User: My target is small ribosomal subunit protein uS8, and my binder is a nanobody.

Target sequence: MTMTDPIADMLSRVRNASNAHHDTVSMPSSKIKANIAEILKQEGYIANYTVEDAKVGKTLSLELKYSNTRERSIAGLRRVSKPGLRVYAKSTNLPQVLGGLGVAIISTSQGLLTDRQATEKGVGGEVLAYVW

Starting nanobody: QVQLQESGGGLVQAGGSLRLSCAASGTILSDYVVGWYRQAPGKQREWVAGIFPSGIGRYADFVKGRFTISRDNAKNTVFLQMNSLKPEDTAVYYCNRLSVDRPLLPGPWGKGTQVTVSS

Structure prediction before any mutation:
């Protein structure tokens, strides 16, 4: 068995935990996963995240968020750029998710940005995921 | 054929209120995300608020508690209650129906409804 897309694995863990209405989801941490978690927190999709030492490496834990009626804060997640089929967008044609209600996570020369942040900074990059 | 009709705009003084309506034919709005968007002259269209099939509402940061999105399923209509209006809220307001399964495929845009807020 081979882990070929750690970002897709992260998104799957979050989706599965959210669908099951769990309070938290944990996974091995990495810089890219922690950066994705930061965008999710800033955009209001998760309540918080932590990175803590473990016996081996570090663990990333996300606190999932639900409405008063138990509706998930994350309605959907989609892995876009994949190993073997990368997807890029120019700063002038960054994708809009639900007309701007959702976000696209863009890997740029200035780090991971939302589509709005990347547009403001005039940078494009690899389209990692859509969240809505 | 899905059609959305925006109404309820008009001229109002700063601090005032308006209620916008989005009435639909050819679709059941409660099955979709319905979003309100606005476009001021010379600016890009921007998202304002959205209501999910569950009834949960989401709002852009600049709204900050001044607007409330709601839905009347019997009338197949979504509303945007706009309070504490400011001159910078002046724009044409549009509604649109979107599917969470295909989040990049907005429906066709209508003519919108003009909101003008005088100082």

What is the site like?

Expert: It centres on the target's largely nonpolar loop from Gln96 to Gly102, with strand residues Ala75, Arg78, Tyr130 and Trp132 nearby. Glu43, Tyr45, Ser73 and Arg116 add polar groups. Both chains are numbered sequentially, with no antibody scheme. All structures and effects here are computed rather than measured, with each effect based on how a predicted interface is rated.

User: Does the Arg58→Tyr variant bind more tightly or more loosely than the starting nanobody?

Expert: Far more loosely, by prediction. In CDR2, Arg58 hydrogen-bonds to the backbone of target Ser73, whereas tyrosine yields no reliable complex. A stiff, neutral ring may be a poor substitute for arginine's flexible reach and charge.

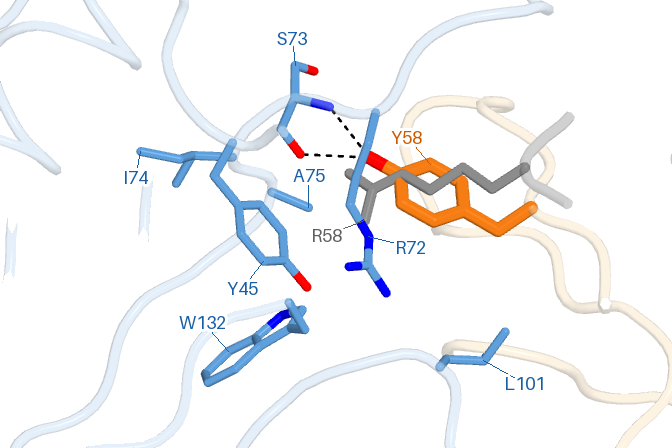
Arg58→Tyr near target Tyr45, Ser73 and Leu101, with the old side chain gray, the new one orange and target residues blue. Only one of the repeated predictions is pictured each time, with dashes for its possible hydrogen bonds; only those that persist from model to model count as bonds in the text.

User: I only have budget for improvements. Does Leu98→Asp qualify?

Expert: It doesn't; predicted binding goes down. This CDR3 leucine rests against the target's own Leu98. Aspartate keeps that contact and hydrogen-bonds to target Trp132, but the nanobody shifts, losing hydrogen bonds to target Ser73 and Arg78. A charge probably sits badly beside the target's leucine.

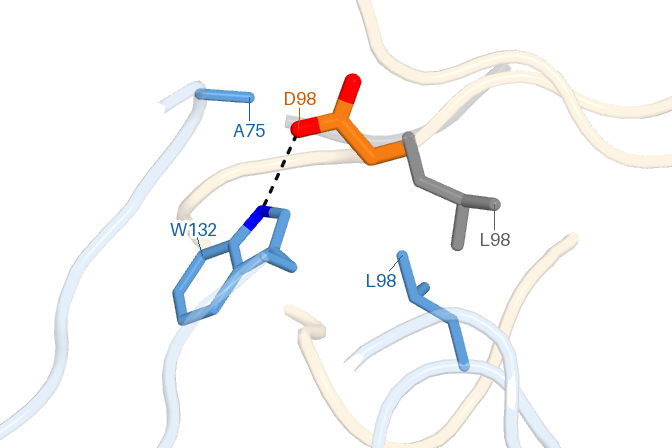
Leu98→Asp near target Ala75, Leu98 and Trp132, with the old binder laid onto the new pose.

User: Does Phe52→Val undermine what the working design does well?

Expert: Yes, severely, in the prediction. The CDR2 ring lies against target Ala75 and Leu101, and with valine the nanobody cannot be placed confidently. Valine is probably too short to span that patch.

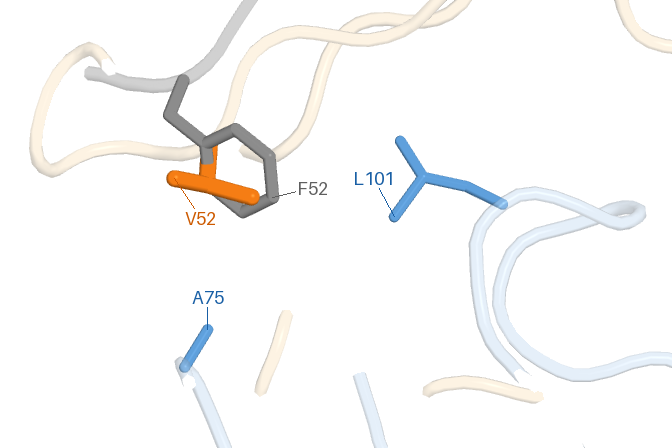
Phe52→Val beside target Ala75 and Leu101.

User: Does Phe52→Leu + Ile56→Leu leave binding intact?

Expert: No, it is expected to impair binding. Leu52 keeps target Ala75 but loses Leu101, while position 56, also in CDR2, goes from grazing target Ser67 to grazing Ser73. New contacts between binder Arg58 and target Tyr45 don't compensate. The missing ring is a plausible cause, though neither substitution is isolated.

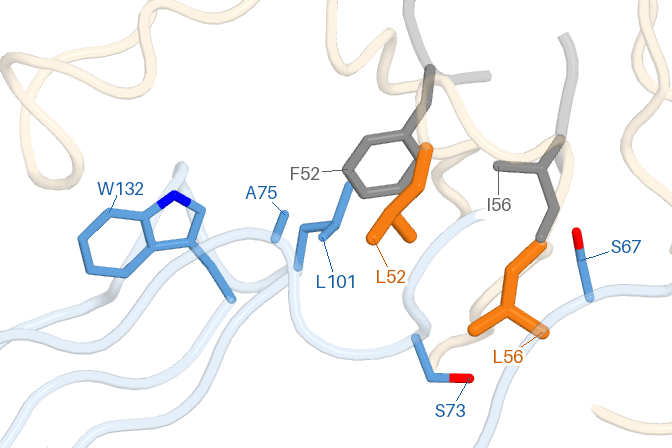
Phe52→Leu + Ile56→Leu near target Ser67, Ser73, Ala75 and Leu101.

User: Does Pro103→Ile gain or lose affinity?

Expert: Neither; predicted affinity is about the same. Like proline, isoleucine at this CDR3 position touches target Val97, Leu98 and Trp132 and pairs its backbone with that of Leu98. It adds target Tyr130, but binder Val100 loses target Trp132 and binder Asp101 loses its hydrogen bond to target Arg78. These changes may cancel, and proline stays.

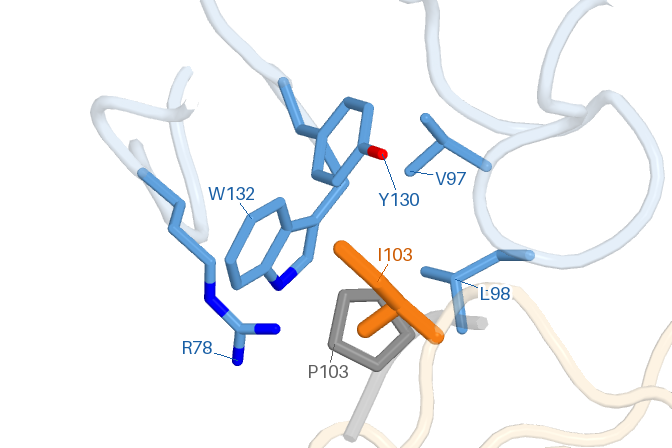
Pro103→Ile among target Val97, Leu98, Tyr130 and Trp132.

User: Does the nanobody bind better with Ser99→Ile + Leu104→Asp?

Expert: No, it is modelled as far worse. In CDR3, Ser99 only brushes target Leu98, while Leu104 nestles against target Val97 and Tyr130. The variant has no dependable pose. Charge on that hydrophobic patch could be responsible, but so could the bulkier residue at 99.

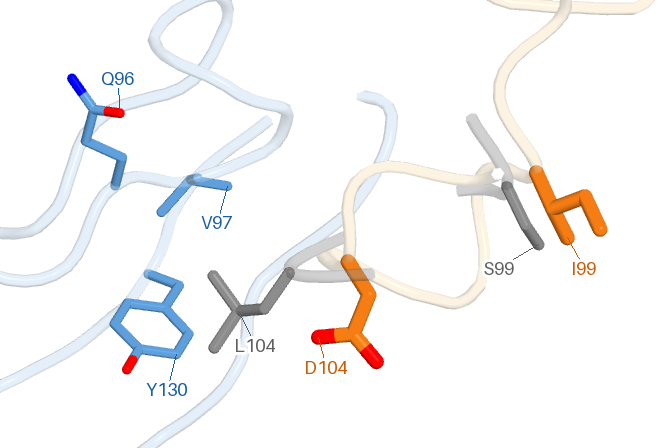
Ser99→Ile + Leu104→Asp with target Gln96, Val97 and Tyr130.

User: Is binding tighter or looser with Asp101→Asn + Pro103→Thr?

Expert: Looser, according to the prediction. In CDR3, position 101 loses its backbone hydrogen bond to target Arg78. Thr103 bonds to that arginine and keeps the backbone pairing, but stops packing against target Val97 and Leu98. Binder Leu104 also leaves Val97. The pair seems to sacrifice useful nonpolar contact.

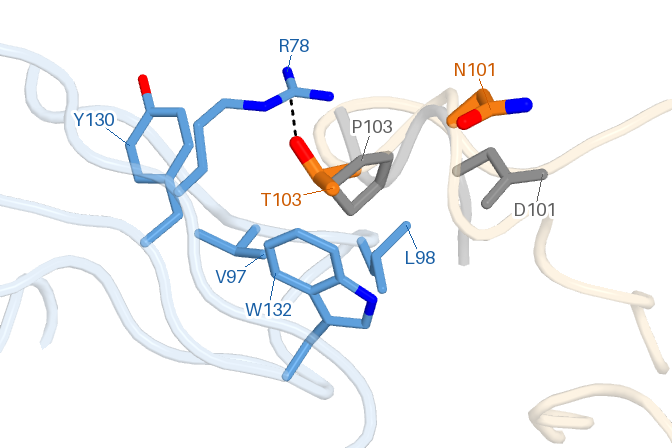
Asp101→Asn + Pro103→Thr near target Arg78, Val97, Leu98 and Trp132.

User: Does Phe52→Pro earn a place in my budget?

Expert: It doesn't; computed binding drops sharply. The ring that covers target Ala75 and Leu101 is gone, and no convincing complex emerges. Proline offers less reach and may also distort CDR2.

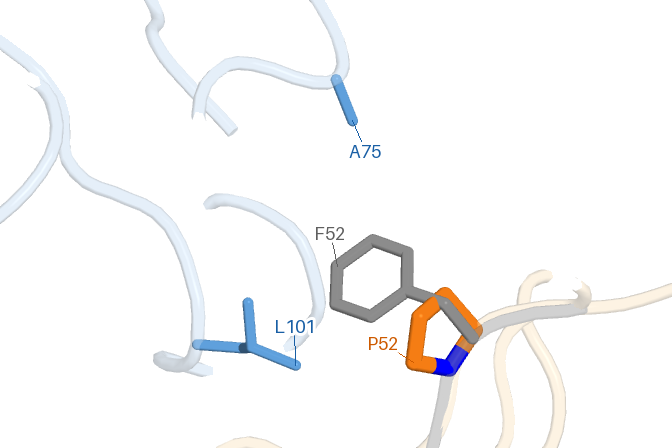
Phe52→Pro near target Ala75 and Leu101, with the variant laid onto the earlier design's pose.

User: Does Pro103→Val + Leu104→Tyr undermine the working design?

Expert: Yes, it is predicted to. Val103 keeps the backbone pairing and meets target Val97 and Tyr130, but Tyr104 finds no stable contact where leucine touches both. The nanobody shifts, and its Arg58 loses the bond to target Ser73. Tyrosine may fit leucine's spot poorly, though valine could contribute.

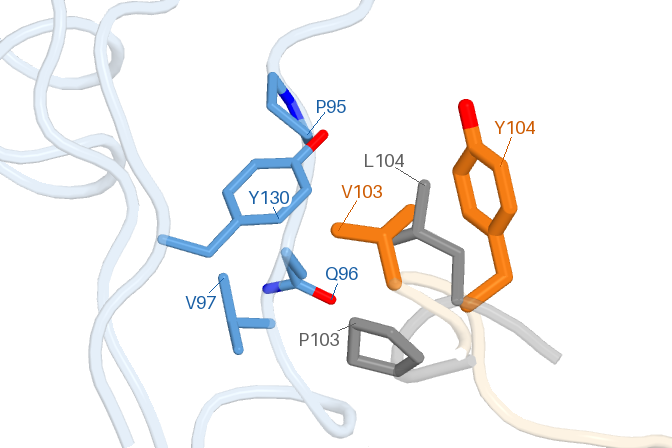
Pro103→Val + Leu104→Tyr near target Val97 and Tyr130, with the old binder laid onto the new pose.

User: Does Pro103→Ile + Leu104→Trp leave binding intact?

Expert: No, it impairs modelled binding. Ile103 retains proline's contacts and adds target Tyr130, but Trp104 gives up leucine's hold on target Val97 and Tyr130 without settling elsewhere. Since Pro103→Ile alone is neutral, tryptophan is the likely cause, perhaps through its bulk.

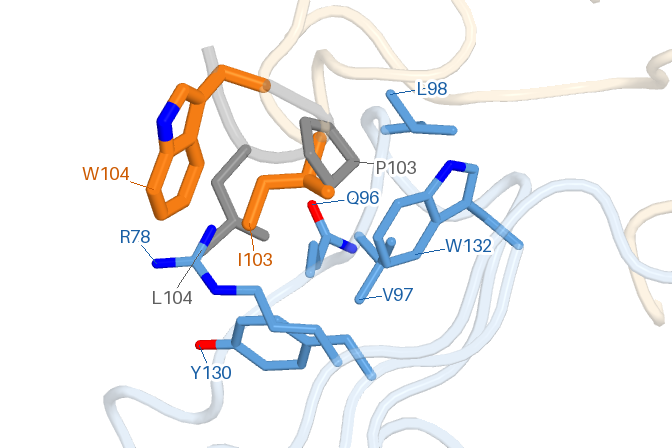
Pro103→Ile + Leu104→Trp near target Val97, Leu98, Tyr130 and Trp132.

User: Explain whether Phe52→Ile + Asp101→Leu gains or loses affinity.

Expert: It loses a great deal of predicted affinity. Phe52's packing against target Ala75 and Leu101, and Asp101's backbone bond to target Arg78, give way to an uncertain pose. That fits the other replacements of Phe52, although Leu at binder position 101 may share the blame.

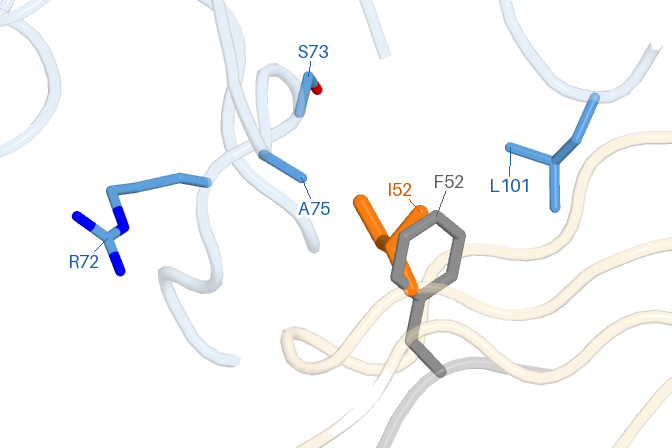
Phe52→Ile near target Arg72, Ser73, Ala75 and Leu101.

User: Is binding better with Pro103→Gly?

Expert: No, the prediction is far worse. Proline fits against target Val97, Leu98 and Trp132, whereas glycine gives no trustworthy arrangement. Since isoleucine is tolerated, the position probably needs nonpolar bulk or a restrained backbone more than proline itself.

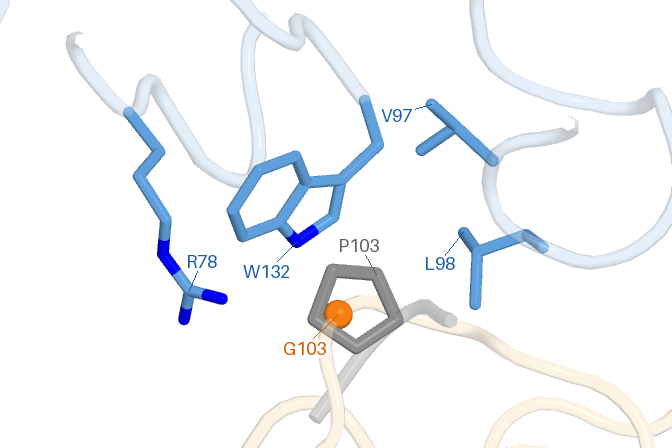
Pro103→Gly near target Val97, Leu98 and Trp132, with the variant laid onto the earlier design's pose.

User: Does Val33→Ala bind more tightly or more loosely than the working design?

Expert: Far more tightly, as modelled. In CDR1, valine only skims target Leu101, while alanine packs against target Leu98. Binder Phe52 also reaches that leucine, framework Trp47 gains target Arg116, and framework Tyr37 moves its hydrogen bond from the backbone of target Leu98 to Gly99. Binder Arg58 and Val100 lose their links to target Ser73 and Trp132. The smaller side chain may let the nanobody seat better around the loop. This becomes the working design.

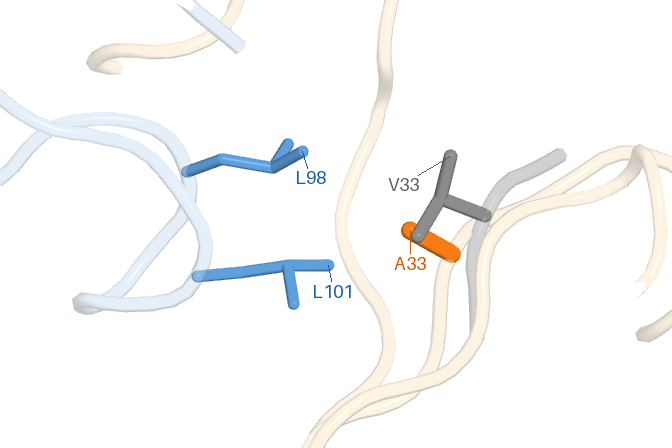
Val33→Ala beside target Leu98 and Leu101.

User: On the same budget, does adding Leu98→Phe + Asp101→Glu qualify?

Expert: It qualifies; predicted binding goes up. Phe98 touches target Leu98 and Gly99 as leucine does, and position 101 has only a glancing contact with target Arg78 before and after. Binder Arg58 gains a hydrogen bond to target Tyr45, Val100 regains target Trp132, and Tyr37 bonds to the backbone of target Leu98 again. The ring may fill the space better, but neither substitution can be credited alone. Both carry forward.

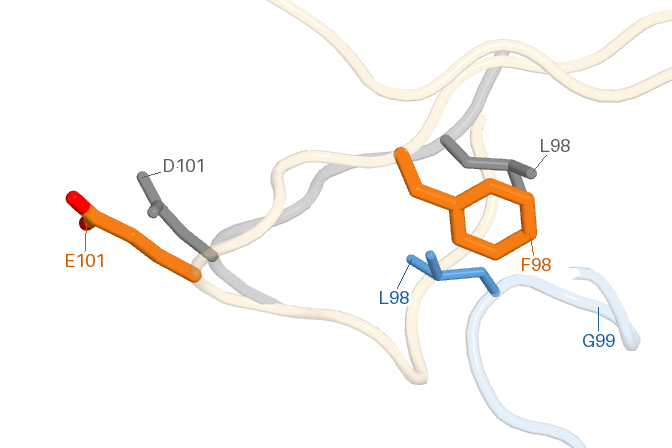
Leu98→Phe + Asp101→Glu with target Leu98 and Gly99.

User: Does Val34→Pro + Gly50→Arg undermine that working design?

Expert: Yes, the computed loss is large. Val34 in CDR1 and Gly50 in CDR2 both graze target Leu101. Proline still does, while arginine presses against it and hydrogen-bonds to target Tyr45. The nanobody shifts and makes other new contacts, but its Ala33, Trp47 and Phe52 lose target Leu98, Arg116 and Ala75, respectively. Arginine's bulk may displace it, or proline may strain the backbone.

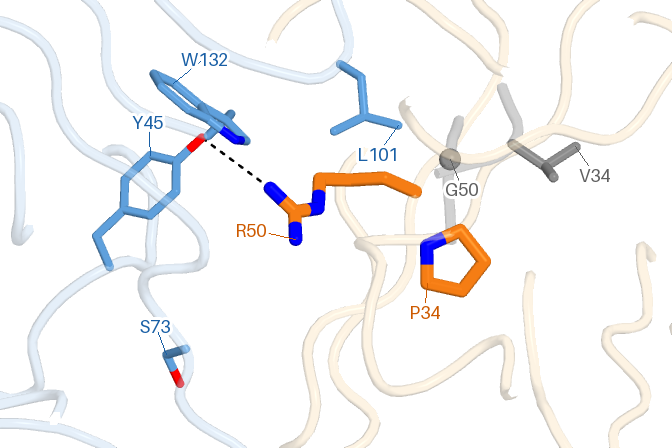
Val34→Pro + Gly50→Arg near target Tyr45, Ser73, Leu101 and Trp132.

User: Which design comes out best?

Expert: Val33→Ala + Leu98→Phe + Asp101→Glu, which has a confidently modelled interface and is predicted to bind far better than the start.

Final sequence: QVQLQESGGGLVQAGGSLRLSCAASGTILSDYAVGWYRQAPGKQREWVAGIFPSGIGRYADFVKGRFTISRDNAKNTVFLQMNSLKPEDTAVYYCNRFSVERPLLPGPWGKGTQVTVSS

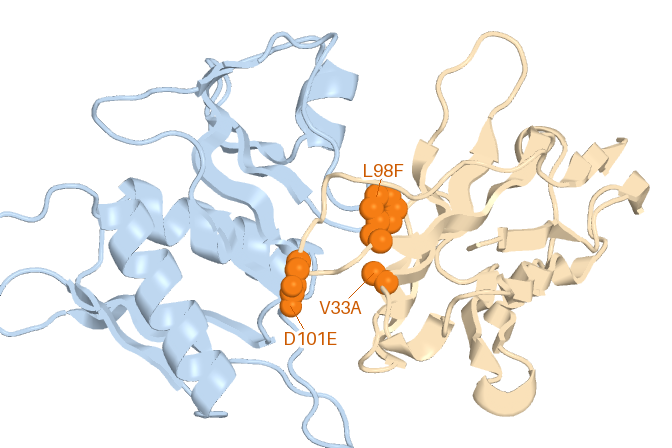
The whole final complex, with the target pale blue, the binder pale orange and the side chains that differ from the start as orange spheres.

User: What does this target want from a binder?

Expert: The predictions favor close nonpolar packing around target Leu98, Leu101 and Trp132. On the binder, that means a small alanine at 33, phenylalanine at 52, a hydrophobic residue at 98, and proline or isoleucine at 103, whose backbone pairs with the target loop. Leucine at 104 suits target Val97 and Tyr130. Arginine is favored at 58, where it ends up forming a salt bridge with target Glu43 and a hydrogen bond with Tyr45. Binder Tyr37, Trp47 and Val100 support the interface, though no variant tests them.

The predictions disfavor smaller residues at 52, tyrosine at 58, aspartate at 98, glycine at 103 and, on evidence from paired substitutions, aspartate or large aromatics at 104 and proline at 34 with arginine at 50. They also caution against valuing a new hydrogen bond when it comes at the cost of established contacts.